The target is thioredoxin from Hymenobacter.

Target sequence: MTFVSQLSPPPHTTDTAVLLVLLPITTNDSRQQHRIRVALEQLQQQLSPAIRVLKIDEATHPAVVHSFHAQQLPACVLVRQGVELWRQQGLPDAENEVALLLSKLTYNDPTCTVS

Starting nanobody, numbered sequentially along its chain: QVQLQESGGGLVQAGGSLRLSCVASGRISDNAILVWFRQAPGKERKFVAAIILEFVNYAESVKGRFTISRDNAKNTVHLQMNSLKPEDTAVYYCHSSDSDTAVQYWGKGTQVTVSS

Modelled complex:
Amino acid sequence: MTFVSQLSPPPHTTDTAVLLVLLPITTNDSRQQHRIRVALEQLQQQLSPAIRVLKIDEATHPAVVHSFHAQQLPACVLVRQGVELWRQQGLPDAENEVALLLSKLTYNDPTCTVS
Amino acid sequence: QVQLQESGGGLVQAGGSLRLSCVASGRISDNAILVWFRQAPGKERKFVAAIILEFVNYAESVKGRFTISRDNAKNTVHLQMNSLKPEDTAVYYCHSSDSDTAVQYWGKGTQVTVSS
């Protein structure tokens, strides 16, 4: 019983990782929120196309954010194919953590492709 | 403008199963956070399950019994509920929000009643 792997559409999810950015409720709202939005847009540009950045605000989704059980917010959770690969406290530092985040993608190396 | 419509609720005996569906009338963003909530009479609305792309989270009270899934081609999210208990009796609401715009959509709810 042989699986024919010839024209199977590649699963989009194998190449798509998501960095979930969990944001706290803030009382100093508009300027802080703007700075965070700009920082995440810059991070998204550096991580594309390998990692998609998604923010989840505690203000709009407290139960979802709390379900990750992060000790402190903000926090980041890197997920791929439904599996958590890595997490950290704080917002990601674009210079140092882009390379780190990319290194967490186990099958980003072409040597894992079908011959 | 998106409208969400839940279906699949009803009356079931304890230990039984139900499958809830939530159909969106318009395009849901690929980045949407899709959530099931429930509200028992006289209680606050509570989180049940969320799906973000392929990542899923569950309330502790439903882990192992409920499964959330999505079908992007049909703009549908499902909640498979197994081993139902009377404590699961509630109106179940579908919720969607876009992480980029923070626009939120709520369904009108579907009643689930679990008899002992």
């Amino acid at each position: 019983m042989t699986f024919v792997s010839q024209l199977s559409p590649p699963p989009h999810t194998t190449d798509t990782a998501v960095l979930l950015v969990l944001l706290p409720i803030t009382t100093n709202d508009s300027r802080q929120q703007h700075r965070i939005r700009v920082a995440l847009e810059q991070l998204q540009q550096q991580l594309s196309p390998a990692i998609r950045v998604l923010k989840i605000d505690e203000a709009t989704h407290p139960a979802v954010v709390h379900s990750f059980h992060a000790q402190q917010l903000p926090a980041c959770v890197l997920v791929r194919q439904g599996v958590e690969l890595w997490r950290q406290q704080g917002l990601p530092d674009a210079e140092n953590e882009v390379a780190l985040l990319l290194s967490k993608l186990t099958y980003n190396d072409p040597t894992c492709t079908v011959s | 403008q998106v409208q969400l419509q839940e279906s699949g609720g009803g009356l079931v005996q304890a230990g039984g199963s139900l499958r809830l569906s939530c159909v969106a009338s318009g395009r849901i963003s690929d980045n949407a956070i899709l959530v099931w909530f429930r509200q028992a009479p006289g209680k606050e609305r509570k989180f049940v399950a969320a799906i973000i792309l392929e990542f899923v989270n569950y309330a502790e009270s439903v882990k192992g019994r409920f499964t959330i899934s999505r079908d992007n081609a049909k703009n549908t999210v499902h909640l498979q509920m197994n081993s139902l208990k009377p404590e699961d009796t509630a109106v179940y609401y579908c919720h969607s929000s876009d992480s980029d715009t923070a626009v939120q959509y709520w369904g009108k709810g579907t009643q689930v009643t679990v008899s002992s």

All structures and binding effects here are computed predictions, and it would take experiments to confirm them.

The first round changes I to T at position 33, in the binder's CDR1. The variant shows much poorer predicted binding. I33 rests against the target's I56 and H61, while with threonine no reliable bound arrangement emerges. A smaller, more polar side chain probably gives up hydrophobic contact that this spot needs. The starting design remains the parent, the best design so far.

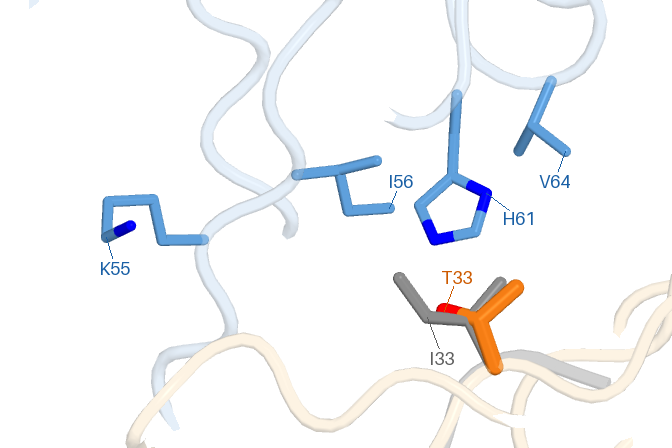
I to T at position 33 near the target's K55, I56, H61 and V64, with the old side chain gray, the new one orange and target residues blue. Each close-up shows one of several predicted models, with close polar atoms joined by dashes; the text counts only contacts that most of the models share.

Next, the binder is altered by S to G at position 97, in CDR3. Its predicted grip tightens greatly. Serine hydrogen-bonds to the target's H61, which glycine only grazes. Elsewhere, the binder's framework residue F37 now meets the target's A63, and its Q104 hydrogen-bonds to the backbone of the target's T60. Removing the side chain may let the binder settle more closely, repaying the lost bond. This variant becomes the parent.

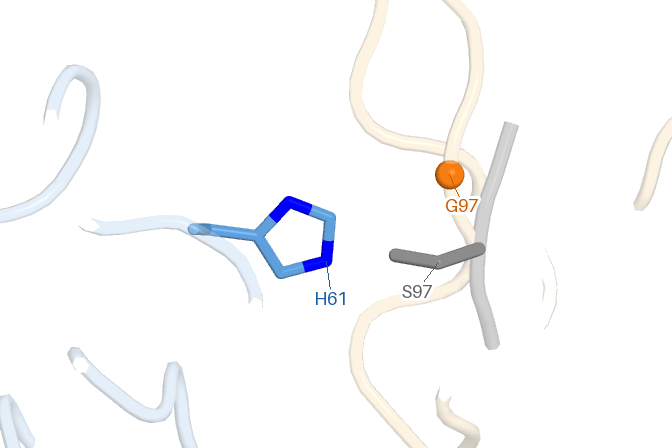
S to G at position 97, beside the target's H61.

The verdict on E to L at position 54, in CDR2, is essentially unchanged predicted binding. Leucine keeps glutamate's contact with the target's Q81 but cannot make its hydrogen bond to that residue's backbone. Meanwhile the binder's D30 gains a salt bridge to the target's R52. The loss and gain may offset each other, or neither may matter much. The parent keeps E54.

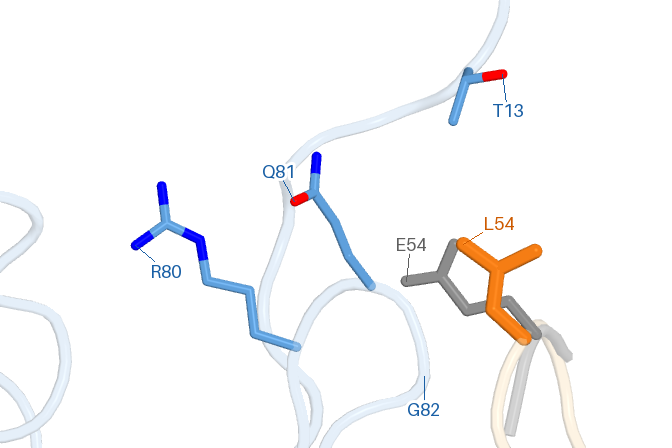
E to L at position 54, with the target's T13, R80, Q81 and G82.

For this binder, I to Y at position 33 is predicted to hinder binding severely. In the current parent, isoleucine lies against the target's I56, H61 and V64. Tyrosine reaches H61 and V64 and adds a hydrogen bond to H61, but loses I56. Taken with the threonine result, this suggests a site that needs a nonpolar side chain of just the right shape. I33 stays.

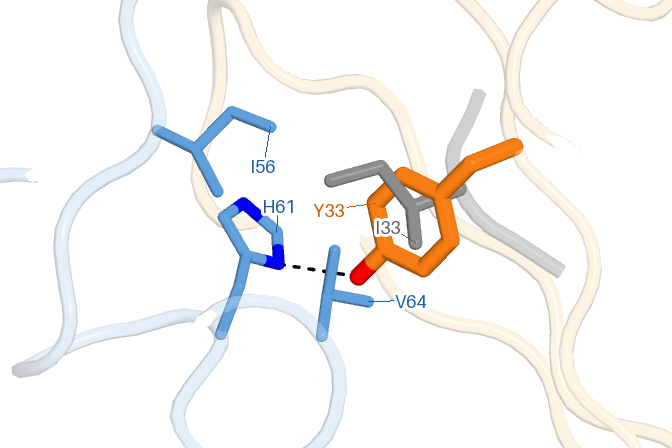
I to Y at position 33, among the target's I56, H61 and V64.

The variant with F to L at position 55, in CDR2, shows poorer predicted binding. Phenylalanine spreads across the target's F68, V79 and G82. Leucine holds on to F68 and V79 but trades G82 for L20. Both side chains are hydrophobic, so the difference may lie in shape, with a flat ring suiting this surface better than a branched chain. The change is dropped.

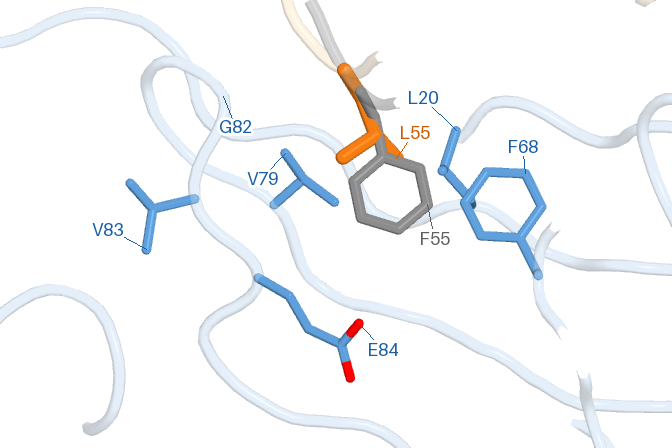
F to L at position 55, with the target's L20, F68, V79, G82, V83 and E84.

Changing A to L at position 102, in CDR3, loosens the predicted grip. Either side chain only brushes the target's T60, so the extra bulk buys little. The binder's A50 gains contact with the target's V64, but its Q104 loses the hydrogen bond to the T60 backbone. Leucine may be nudging this end of the loop out of place. The parent keeps A102.

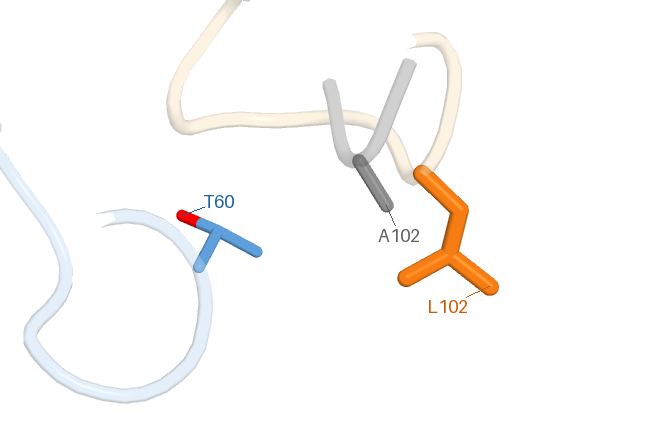
A to L at position 102, near the target's T60.

The verdict on V to M at position 35, in CDR1, is sharply reduced predicted binding. Valine makes only light contact with the target's V64, and the methionine variant yields no dependable complex. A light contact need not mean spare room: the longer chain may crowd the target or neighboring binder residues. V35 is retained.

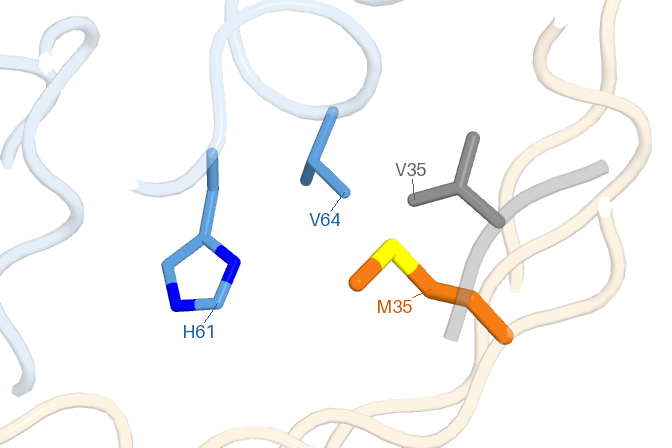
V to M at position 35, near the target's H61 and V64.

The next round pairs N to Y at position 57, in CDR2, with S to T at position 99, in CDR3. Together they are predicted to hinder binding badly. In the parent, N57 sits against the target's S67 and hydrogen-bonds to it, while S99 touches the target's L54. The variant has no convincing bound position. Both replacements add bulk where there is already contact, but either could be responsible, and neither is kept.

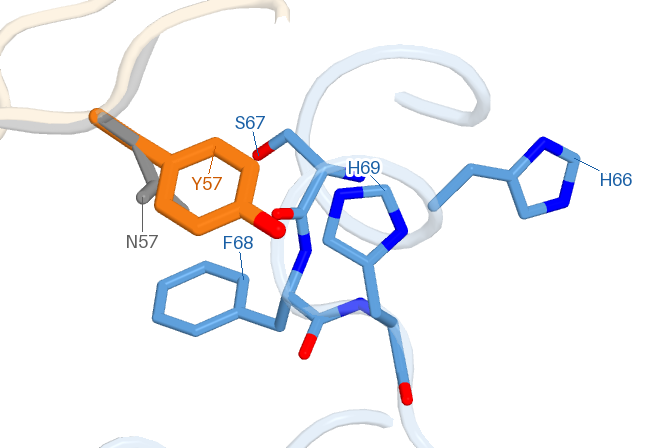
N to Y at position 57, with the variant laid onto the earlier design's pose near the target's H66, S67, F68 and H69.

The variant with G to A at position 97 and D to M at position 100, both in CDR3, shows much poorer predicted binding. Alanine skims the target's H61 as glycine does, and methionine lightly touches the target's V53 as well as the K55 that aspartate brushes. More telling, the whole binder shifts, and its F37, F47 and I52 lose contact with the target's A63, S67 and F68, respectively. A need for glycine at 97 would fit the earlier serine comparison, though methionine could also cause the shift. The parent stands.

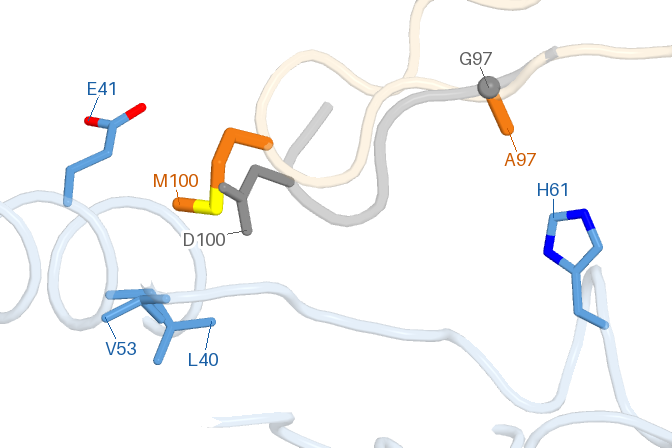
G to A at position 97 and D to M at position 100, with the old binder laid onto the new pose near the target's L40, E41, V53 and H61.

The binder is next altered by A to M at position 50, in CDR2, and its predicted grip tightens. Alanine hardly reaches the target's V64, whereas methionine settles against it. The long, flexible, nonpolar chain plausibly fills a gap beside this helix residue. The gain comes even though the binder's I52 loses the target's F68 and its S99 loses the target's L54. M50 joins G97 in the new parent.

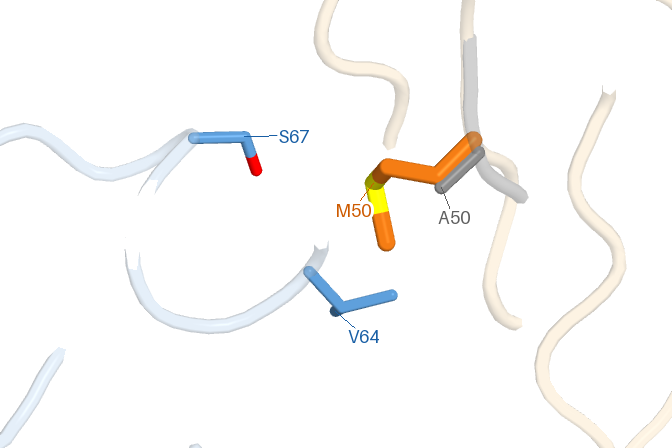
A to M at position 50, beside the target's V64 and S67.

The verdict on I to H at position 52, in CDR2, is greatly reduced predicted binding. The binder's isoleucine now leans on the target's L20, a hydrophobic strand residue, and with histidine no trustworthy complex forms in the model. A polar ring is probably a poor match for that greasy surface. I52 stays.

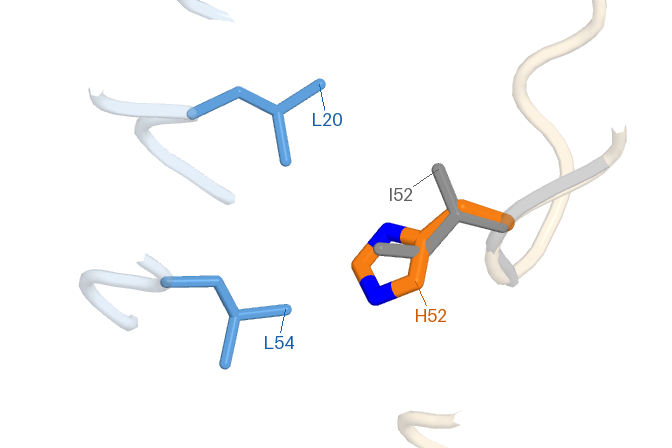
I to H at position 52, with the variant laid onto the earlier design's pose near the target's L20 and L54.

For this binder, N to D at position 31, in CDR1, together with V to A at position 56, in CDR2, is predicted to help binding. Aspartate keeps asparagine's contact with the target's L54 and also meets the target's R52, forming a salt bridge. It is nearly the same shape as asparagine, but brings a negative charge next to a positive one. Neither residue at binder position 56 touches the target consistently, so the salt bridge is the likelier explanation, although the changes are not tested apart. Both pass into the new parent.

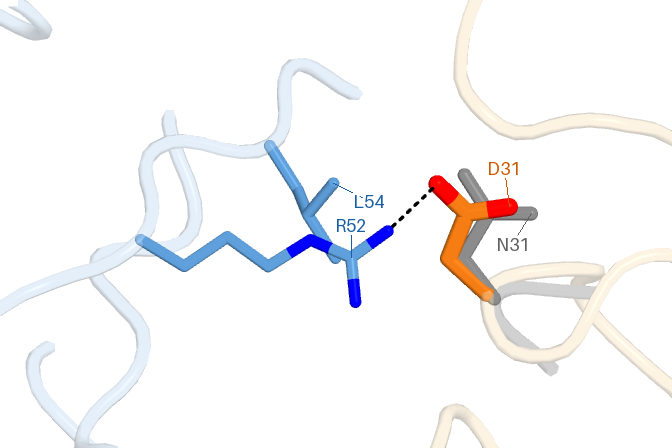
N to D at position 31, beside the target's R52 and L54.

The variant with F to D at position 55 and N to R at position 57 shows poorer predicted binding. Phenylalanine covers the target's F68, V79, G82 and E84, while aspartate keeps only V79. Arginine still touches the target's S67, without asparagine's hydrogen bond, and reaches F68. It also forms a salt bridge with the target's E84, but comes close to the like-charged R87. Lost nonpolar contact and charge repulsion may both contribute. Neither change is carried forward.

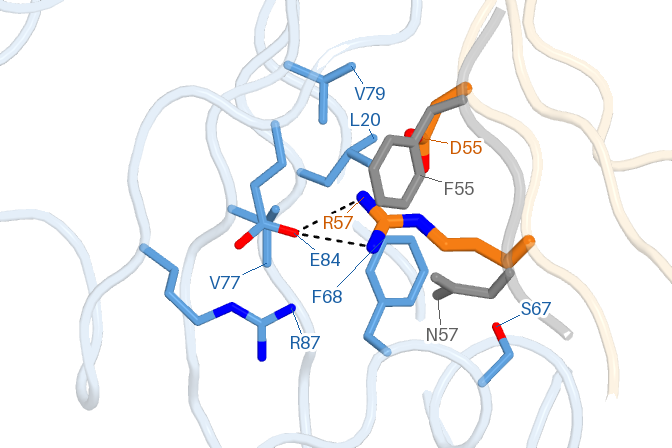
F to D at position 55 and N to R at position 57, with the target's L20, S67, F68, V77, V79, E84 and R87.

Two more CDR2 changes follow, L to I at position 53 and F to H at position 55. The predicted grip stays about as it was. Isoleucine meets the target's V18 just as leucine does. Histidine keeps the target's F68 and V79 while giving up G82 and E84, and the binder's N57 picks up F68. This fits the idea that a flat side chain suits position 55, though the pairing leaves that uncertain. The parent is unchanged.

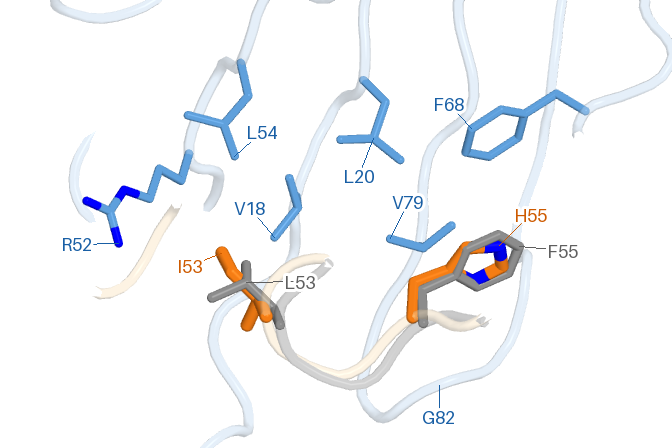
L to I at position 53 and F to H at position 55, with the target's V18, L20, R52, L54, F68, V79 and G82.

The verdict on L to Y at position 53, combined with D to R at position 98 in CDR3, is roughly unchanged predicted binding. Tyrosine preserves the contact with the target's V18 and hydrogen-bonds to its R52. Aspartate 98 only grazes the target's H61, while arginine brings a backbone hydrogen bond to it. The binder's F55 and S99 also gain the target's V83 and L54, respectively. However, the binder's D30 loses the salt bridge it now makes with R52, and D31 no longer lies against that arginine. The gains and losses appear to cancel, and the parent stays.

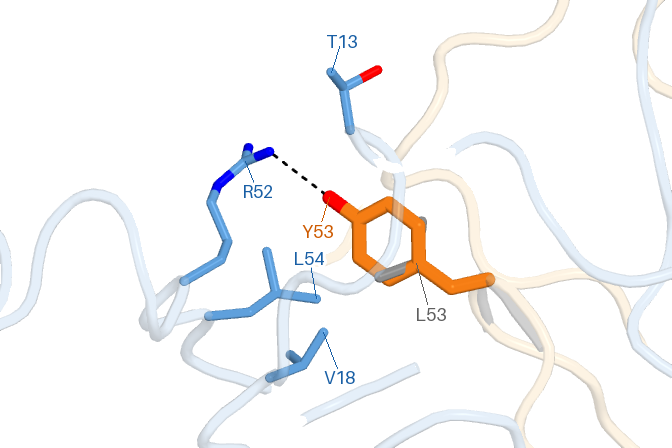
L to Y at position 53, with the target's T13, V18, R52 and L54.

For this binder, M back to A at position 50, along with N to L at position 57, is predicted to hinder binding. Alanine again scarcely touches the target's V64, and leucine swaps asparagine's hydrogen bond and contact with the target's S67 for contact with F68. The binder's I52 also loses the target's L20 and L54, and its D31 no longer rests against the target's R52. The earlier gain from methionine alone suggests that reversing it explains some of the decline. M50 and N57 remain.

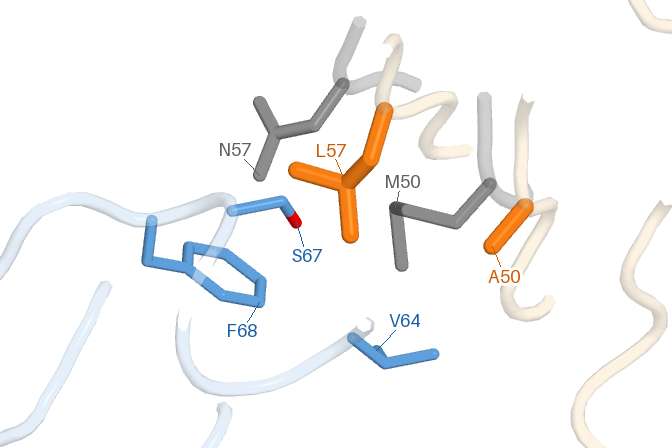
M to A at position 50 and N to L at position 57, with the target's V64, S67 and F68.

The variant with E to Y at position 54 and F to R at position 55 shows about the same predicted binding. Tyrosine keeps glutamate's contact with the target's Q81 but loses T14. Arginine stays against the target's F68, gives up V79 and G82, and forms a salt bridge with E84, again near the positive R87. The binder's N57 also gains F68. Arginine's flat tip and salt bridge may compensate for the missing ring. The parent keeps E54 and F55.

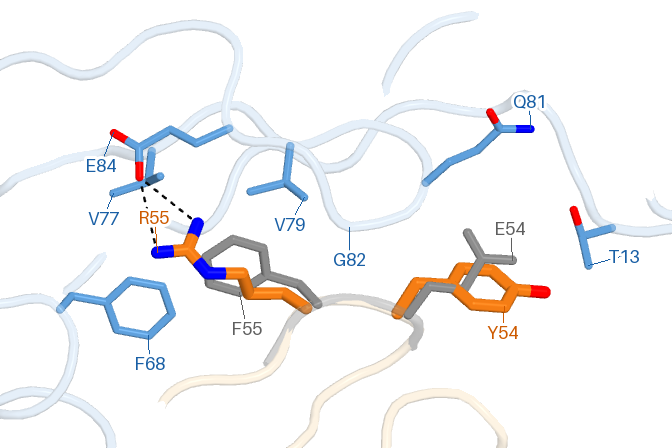
E to Y at position 54 and F to R at position 55, with the target's T13, F68, V77, V79, Q81, G82 and E84.

Changing D to G at position 98 leaves the predicted grip much as it was. Both residues make only glancing contact with the target's H61, so this side chain seems to contribute little. The parent keeps D98.

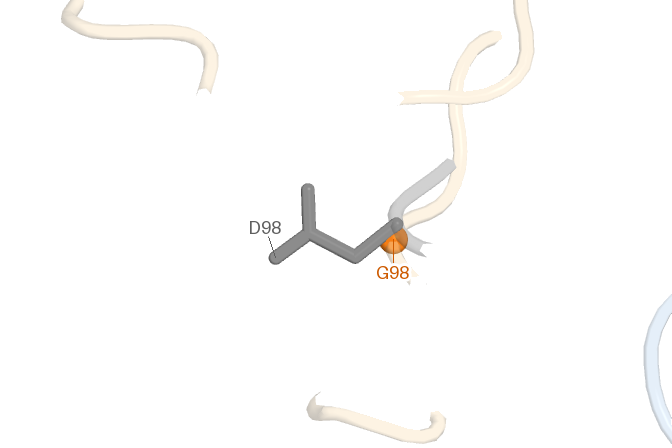
D to G at position 98, with no target residue close enough to be drawn.

The best design overall carries N to D at position 31, A to M at position 50, V to A at position 56 and S to G at position 97. It is predicted to bind far better than the starting nanobody, with a confidently modelled interface.

Final sequence: QVQLQESGGGLVQAGGSLRLSCVASGRISDDAILVWFRQAPGKERKFVAMIILEFANYAESVKGRFTISRDNAKNTVHLQMNSLKPEDTAVYYCHSGDSDTAVQYWGKGTQVTVSS

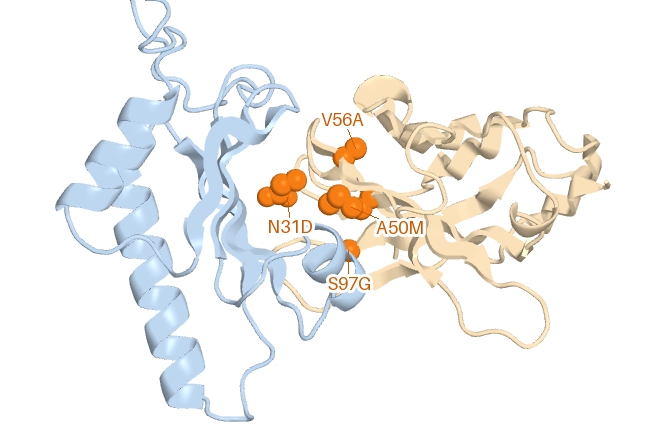
The whole final complex, with the target pale blue, the binder pale orange and side chains that differ from the start as orange spheres.

Against this target, the predictions favor a closely fitted hydrophobic center. The binder's I33 covers the target's I56, H61 and V64, M50 reaches V64, and I52 meets L20 and L54. Framework residues F37 and F47 support these along the helix bearing the target's A63 and S67. Glycine is favored at binder position 97, apparently for the room it leaves.

Around that center, the predictions favor acidic residues at binder positions 30 and 31, facing the target's R52, and a small polar asparagine at 57 for the target's S67. Position 55 does well with phenylalanine against the target's F68 and V79, though histidine and arginine hold their own in paired changes. Position 53 accepts several side chains that can cover the target's V18, and positions 54 and 98 are forgiving.

The changes to avoid, by these predictions, are polar replacements at binder positions 33 and 52, extra bulk at 35 and 102, leucine at 55, and probably any side chain at 97. A new hydrogen bond or salt bridge is no guarantee of better predicted binding here, especially when it costs a good nonpolar fit.